Reshaping an antibody interface against a Kp4 domain protein

A lone arginine stands on a helix in a binding site that otherwise leans acidic and includes a loop of very small residues. The target is a killer toxin Kp4 domain-containing protein from leotiomyceta, and the binder is an antibody Fv. Every structure here is predicted and every statement about binding is inferred from those predictions, with nothing measured.

Target sequence: MKPTTILTALALGLTTPLALAKNCNGSLHYCGRGLLNKGNYYDQIVTALSEKGQTVDDIHIHESLFYCKSNGDITFQSYCAAGCEGGGAGNSDYCG

Starting design: VH: EVTLKESGPALVKPTQTLTLTCTFSGFSLSTTGSGLGWIRQPPGKALEWLANIYNSDRKYYNPSLKNRLTISKDTSKNQVVLTMTNMDPVDTATYYCARLILDGKAVWGQGTMVTVSS VL: DIQMTQSPSSLSASVGDRVTITCLASEDIDFHLAWYQQKPGKAPKLLIYAASYLASGVPSRFSGSGSGTDYTLTISSLQPEDFATYYCQQLTGRSVTFGGGTKVEIK

Predicted complex (target, then binder):
Amino acid sequence: MKPTTILTALALGLTTPLALAKNCNGSLHYCGRGLLNKGNYYDQIVTALSEKGQTVDDIHIHESLFYCKSNGDITFQSYCAAGCEGGGAGNSDYCG
Amino acid sequence: EVTLKESGPALVKPTQTLTLTCTFSGFSLSTTGSGLGWIRQPPGKALEWLANIYNSDRKYYNPSLKNRLTISKDTSKNQVVLTMTNMDPVDTATYYCARLILDGKAVWGQGTMVTVSS
Amino acid sequence: DIQMTQSPSSLSASVGDRVTITCLASEDIDFHLAWYQQKPGKAPKLLIYAASYLASGVPSRFSGSGSGTDYTLTISSLQPEDFATYYCQQLTGRSVTFGGGTKVEIK
Repeated sequence: MKPTTILTALALGLTTPLALAKNCNGSLHYCGRGLLNKGNYYDQIVTALSEKGQTVDDIHIHESLFYCKSNGDITFQSYCAAGCEGGGAGNSDYCG
Repeated sequence: EVTLKESGPALVKPTQTLTLTCTFSGFSLSTTGSGLGWIRQPPGKALEWLANIYNSDRKYYNPSLKNRLTISKDTSKNQVVLTMTNMDPVDTATYYCARLILDGKAVWGQGTMVTVSS
Repeated sequence: DIQMTQSPSSLSASVGDRVTITCLASEDIDFHLAWYQQKPGKAPKLLIYAASYLASGVPSRFSGSGSGTDYTLTISSLQPEDFATYYCQQLTGRSVTFGGGTKVEIK
């Protein structure tokens, strides 16, 4: 008696979750703050910082610069000690 | 360990141009996001920011003073230089070089007193 | 440019008192705020960075709070060595602004 068998299967992979539509734009650079506003980047940011031997705290999470790859994944670029600045719509962010 | 040291004249006559040099060690201005700035403090008065320069060669000035200030860097000598034109007795102050950053590693020089009088 | 309004300009308090100093920014500075202590004849000493983080070697009686435009430094139990002038400081990549300072005198 599990109604879930019905056609939950029919909830067909065609209905792509909108959560995936929150990817950053490929080839742009983003402040961590901007990535957190865009989507579920927190874990990816922490991992990127850790892999590069960076301190993992609120300042480094928000004020580091990341490169957005074409698949929407990020790589650590640099830490902005004086703050990371938004570049405006359609432009890369940059260190201050 | 980061160190900063200001150097320049202790006495300047009115109308002359002041040139101050900050010599630093323990970090590089060729690193993205690196920067150095100048702050002054007249005796008994508040701290006043003058200018910052970054590794990108971006320069920012206090708007009230921008027409009198020039900041530059020489990365080969580990130096940042500030010039301030048309000095006046009200510009008498201690001048500090500082690495002002968002994390807990901000560093200040000891400061150098500049007196402007005839 | 960003203006920082610090208050009060001075205060007197007794040892053991709780002291509160405020800074108002003319626009949102997104935690880009530091608190400095300065004693006569010395360079400023960093107390608090990023609005609420305690700098190394700073006693735990100091704390910072706030967000957006409104920021506060608190000394939970004033000590004799806390006689000093305190400054808030905002830092964006494009500008630095100091508050006018608060002179703390111990009765």

Numbering runs sequentially along each chain, not by an antibody scheme. That arginine, target R33, begins in a salt bridge with light D30. The heavy CDR loops meet the target around Y79, A81, A82 and the C-terminal tail, while the light chain covers helical I59 and E63 and reaches loop residue E85. Each mutant is built on the best design so far, called the template, and compared with it.

The first swap is R to L at position 99, in heavy CDR-H3. Computed binding goes down. The arginine only grazes target A81, and the mutant cannot be placed reliably, so the contacts do not explain the loss.

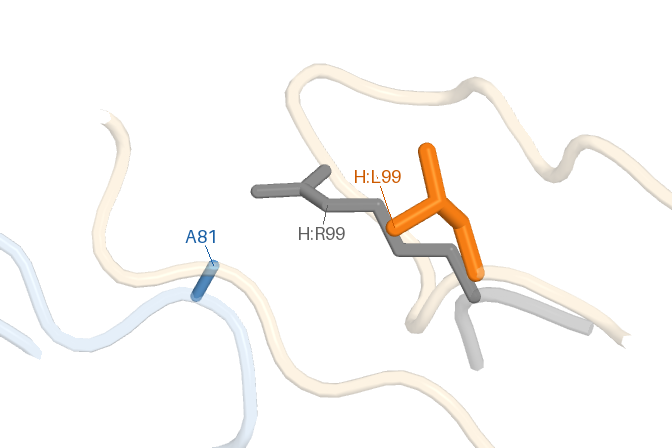
Heavy R to L at position 99 near target A81, overlaid on the template's pose, with the old side chain gray, the new one orange and the target blue. Dashes in these pictures mark polar contacts in a single prediction; only those that persist from model to model count as bonds in the text.

In the same loop, D to N at heavy position 103 is expected to reduce affinity. The aspartate hydrogen-bonds to Y79 on a target strand, while the asparagine's contacts are uncertain. Since the two are similar in shape, the charge may matter: a carboxylate is a stronger hydrogen-bond acceptor than an amide.

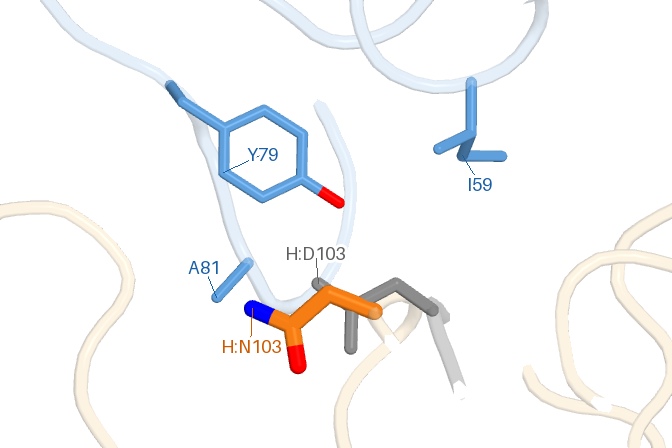
Heavy D to N at position 103, with target I59, Y79 and A81.

Swapping H to I at position 32, in light CDR-L1, is expected to hurt. The histidine rests against target E63 and hydrogen-bonds to it. No dependable pose emerges for the mutant, but a hydrocarbon side chain cannot make that bond and probably suits this charged patch poorly.

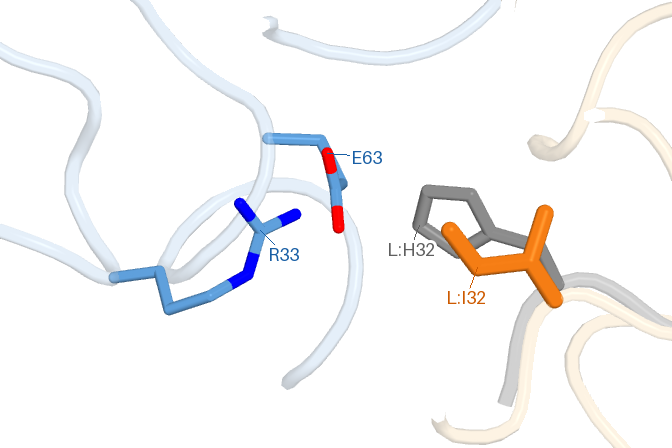
Light H to I at position 32, overlaid on the template's pose, with target R33 and E63.

With Y to V at position 54, in heavy CDR-H2, computed binding falls. The tyrosine lies against target A82 and the terminal G96. Valine may be too short to span them, although the mutant's placement is too uncertain to confirm this.

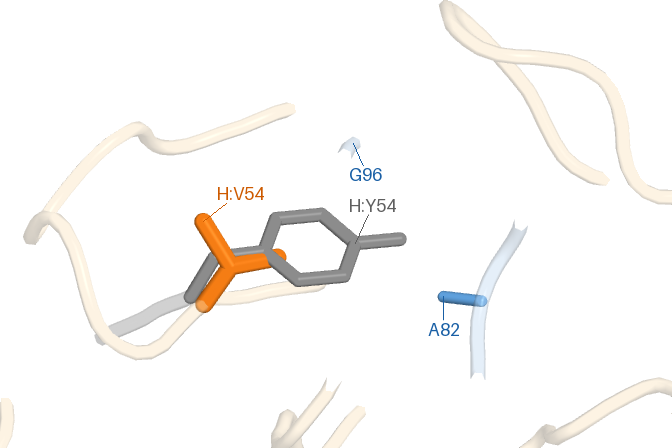
Heavy Y to V at position 54, overlaid on the template's pose, with target A82 and G96.

Also in CDR-H2, R to K at heavy position 58 is expected to reduce affinity. The arginine leans on target Y94, and the lysine mutant has no well-defined pose. Lysine keeps the charge, which suggests that arginine's flat guanidinium group, a good partner for aromatic rings, contributes something more.

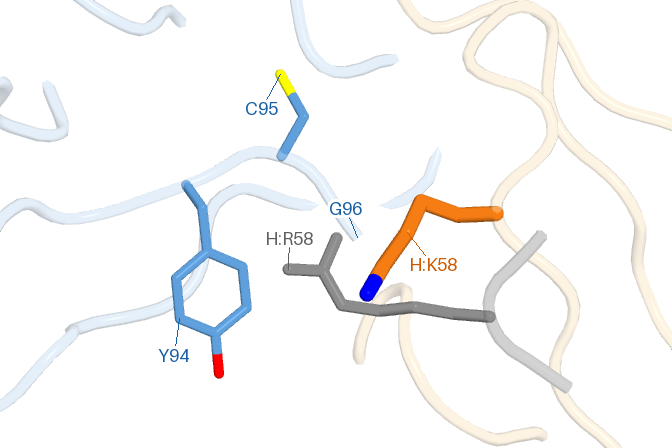
Heavy R to K at position 58, with target Y94, C95 and G96.

With I to A at position 101, in heavy CDR-H3, computed binding goes up. Isoleucine presses against target A81, whereas alanine only brushes A81 and A82. Less contact can be useful where space is tight, and the smaller side chain may ease the close approach by which neighboring heavy L102 bonds to the target backbone. This mutant becomes the template.

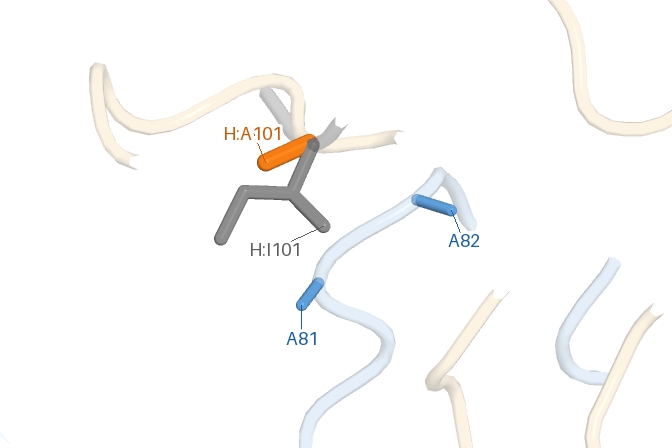
Heavy I to A at position 101, with target A81 and A82.

In light CDR-L3, T to Y at position 92 is expected to hurt badly. The threonine makes only glancing contact with target A82 and E85. There may be no room for an aromatic ring here, but without a trustworthy pose for the mutant that remains a guess.

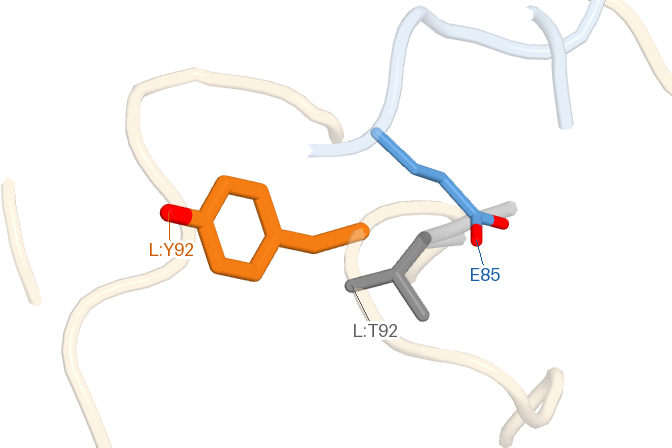
Light T to Y at position 92, with target E85.

Next door, G to V at light position 93 is expected to enhance affinity. Glycine offers a backbone hydrogen bond to target E85. Valine instead nestles against target G83, E85 and G96, and heavy S56 gains a hydrogen bond to the backbone of G96. A compact nonpolar group plausibly fills space left open by the target's glycines. The swap joins heavy A101 in the template.

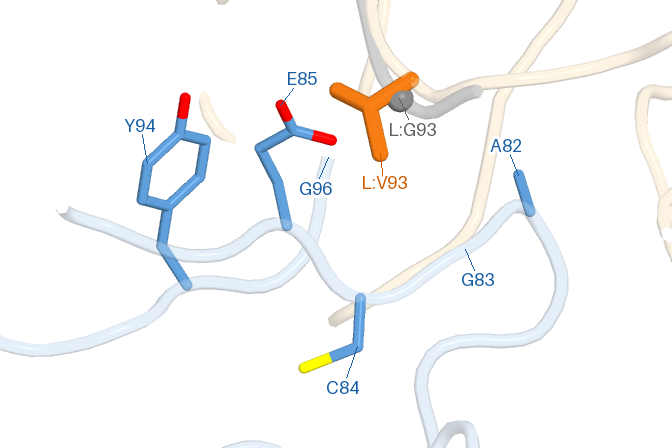
Light G to V at position 93, with target A82 through E85, Y94 and G96.

Changing G to M at position 33, in heavy CDR-H1, sends computed binding sharply down. The glycine forms backbone-to-backbone hydrogen bonds with target A81 and A82. Methionine trades these for contact with target C95, while heavy T32 loses its hold on target S78 and C95. The added bulk probably holds the two backbones apart.

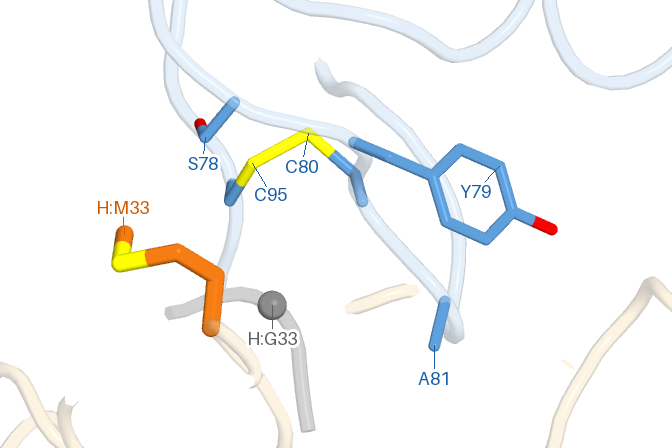
Heavy G to M at position 33, with target S78 through A81 and C95.

Back in CDR-H3, D to V at heavy position 103 is expected to reduce affinity greatly. In this template the aspartate sits against target I59 and Y79 and keeps its hydrogen bond to Y79. Valine's placement is unresolved, but its side chain cannot supply that bond.

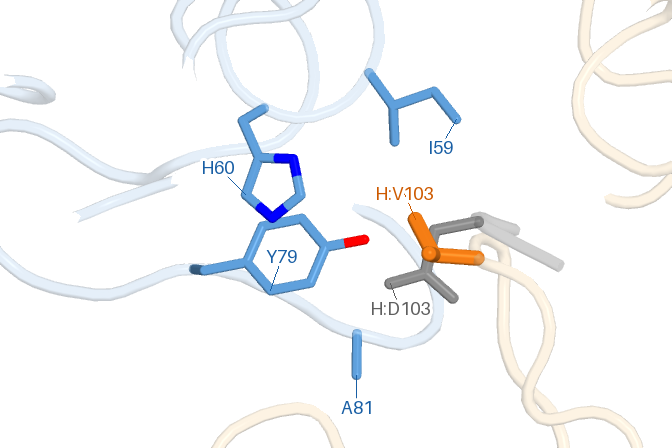
Heavy D to V at position 103, with target I59, H60, Y79 and A81.

For D to W at heavy position 103, computed binding drops steeply. No reliable pose shows what replaces the aspartate's contacts with target I59 and Y79. An amide, a small hydrophobe and a large ring all fall short, which points to a need for the carboxylate itself.

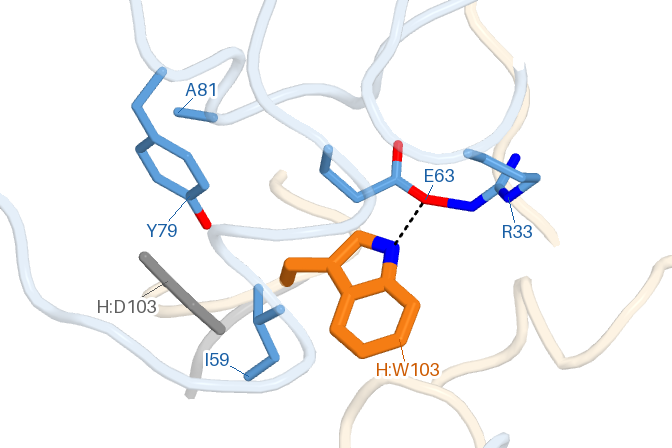
Heavy D to W at position 103, with target R33, I59, E63, Y79 and A81.

The swap of H to N at light position 32 is expected to hurt considerably. The template's histidine now hydrogen-bonds to both target R33 and E63. Asparagine is polar too, but may be too short to reach them, though its actual contacts cannot be assigned.

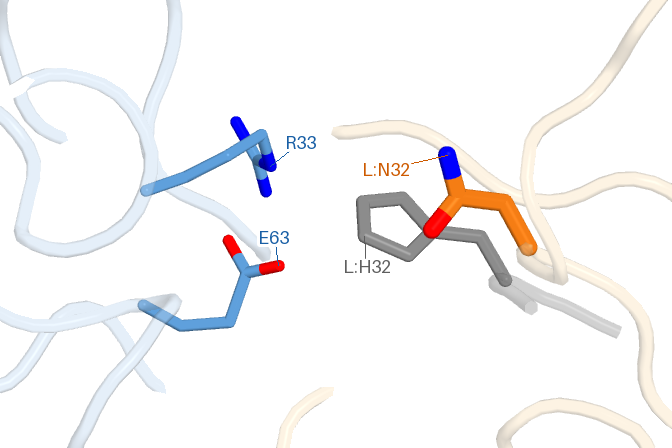
Light H to N at position 32, overlaid on the template's pose, with target R33 and E63.

With A to M at heavy position 101, computed binding goes far down. Alanine just skims target A81 and A82, and the methionine mutant finds no convincing placement. Together with alanine's advantage over isoleucine, this suggests a space that favors a small side chain.

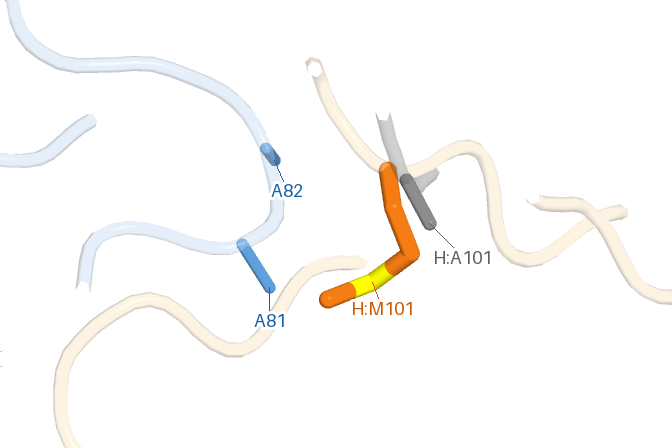
Heavy A to M at position 101, overlaid on the template's pose, with target A81 and A82.

Swapping R to M at heavy position 58 is expected to reduce affinity markedly. Methionine keeps the contact with target Y94 and adds G96, so the contacts alone do not explain the result. Lysine offers charge and methionine offers packing, yet neither matches arginine, again hinting at the guanidinium group.

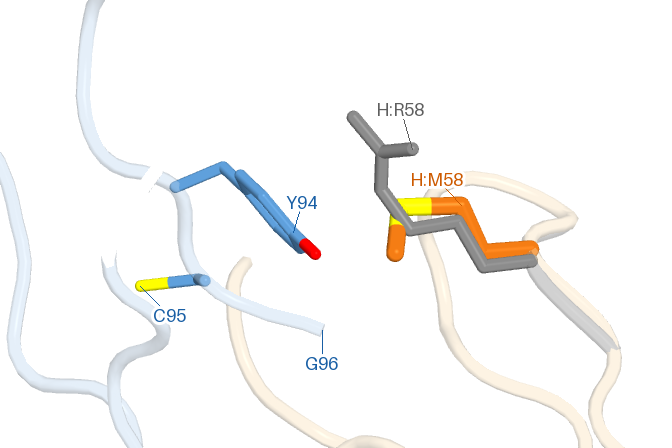
Heavy R to M at position 58, with target Y94, C95 and G96.

The swap of H to R at light position 32 is expected to help greatly. Histidine's hydrogen bonds to target R33 and E63 give way to an arginine lying against R33, despite their like charges. Light D30 gains packing against R33 and light V93 against target C84, while heavy L102 loses contact with target A82. Arginines can stack when nearby acids offset their repulsion, as light D30 and target E63 may do here. Isoleucine and asparagine lack the reach and charge for such an arrangement. This mutant becomes the template.

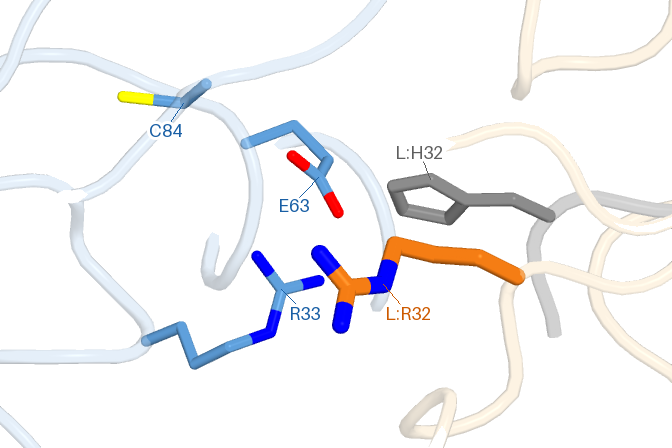
Light H to R at position 32, with target R33, E63 and C84.

With V to P at light position 93, computed binding is essentially unchanged. Proline retains valine's contacts with target G83, E85 and G96, but not C84. Light R32 exchanges its packing against target R33 for a salt bridge with E63 and a hydrogen bond to the C84 backbone, and heavy L102 regains target A82. Gains and losses appear to balance, and the template keeps valine.

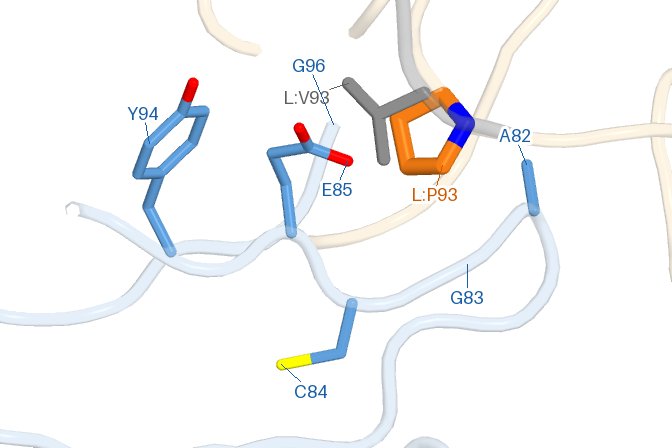
Light V to P at position 93, with target A82 through E85, Y94 and G96.

Changing V to W at light position 93 is expected to hurt severely. Of valine's target partners, tryptophan keeps only E85. Light D30 and R32 stop packing against target R33, as does light R94 against E85. A salt bridge from light R32 to target E63 and renewed contact between heavy L102 and target A82 do not compensate. The ring is probably too large for the space.

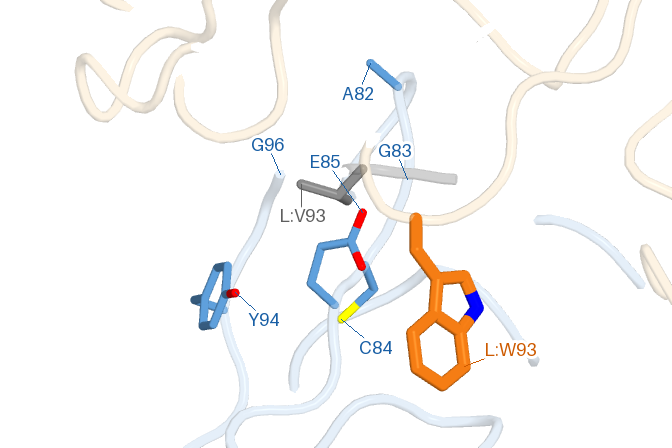
Light V to W at position 93, with target A82 through E85, Y94 and G96.

For V to R at light position 93, computed binding goes down. Valine's packing is replaced by a backbone hydrogen bond to target E85, and light R94 loses its salt bridge to that residue. Light R32 and heavy L102 shift as in the proline mutant, so the likely cost lies in the lost packing and salt bridge.

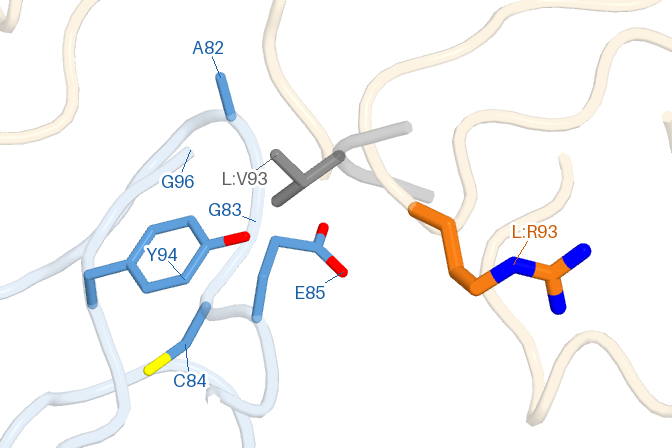
Light V to R at position 93, with target A82 through E85, Y94 and G96.

The best design overall carries I to A at heavy position 101, G to V at light position 93 and H to R at light position 32. Its computed binding is far above that of the start, and its interface is predicted with confidence.

Final design: VH: EVTLKESGPALVKPTQTLTLTCTFSGFSLSTTGSGLGWIRQPPGKALEWLANIYNSDRKYYNPSLKNRLTISKDTSKNQVVLTMTNMDPVDTATYYCARLALDGKAVWGQGTMVTVSS VL: DIQMTQSPSSLSASVGDRVTITCLASEDIDFRLAWYQQKPGKAPKLLIYAASYLASGVPSRFSGSGSGTDYTLTISSLQPEDFATYYCQQLTVRSVTFGGGTKVEIK

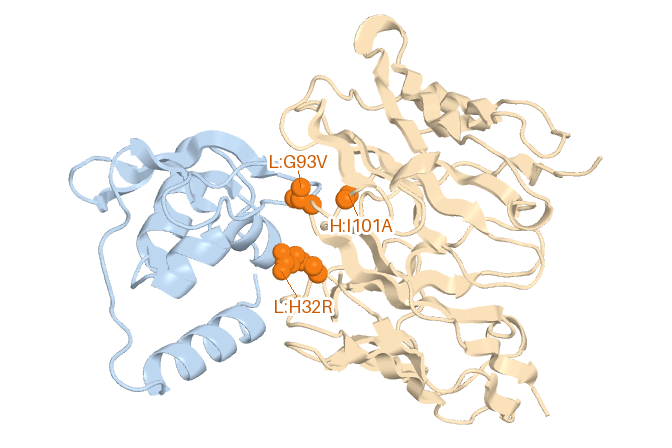
The whole final complex, with the target pale blue, the binder pale orange and the side chains that differ from the start as orange spheres.

Against this target, the predictions favor a close backbone approach to its A81 and A82. That calls for glycine at heavy 33 and a small residue such as alanine at heavy 101, beside the backbone bond from heavy L102. Around this center they favor aspartate at heavy 103 for target Y79, tyrosine at heavy 54 for target A82 and G96, and arginine at heavy 58 for target Y94.

On the light chain, they favor arginine at 32 alongside acidic D30, facing target R33, and compact valine or proline at 93 against target G83, E85 and G96. Light Y49 and A50 cover target I59, light Y53 bonds to target D58, and light R94 pairs with target E85, though no swap tests these. The predictions argue against bulk at heavy 33 and 101 or light 92 and 93, against shorter side chains at light 32, and against leucine at heavy 99. At heavy 58 and 103, even conservative swaps are expected to cost affinity.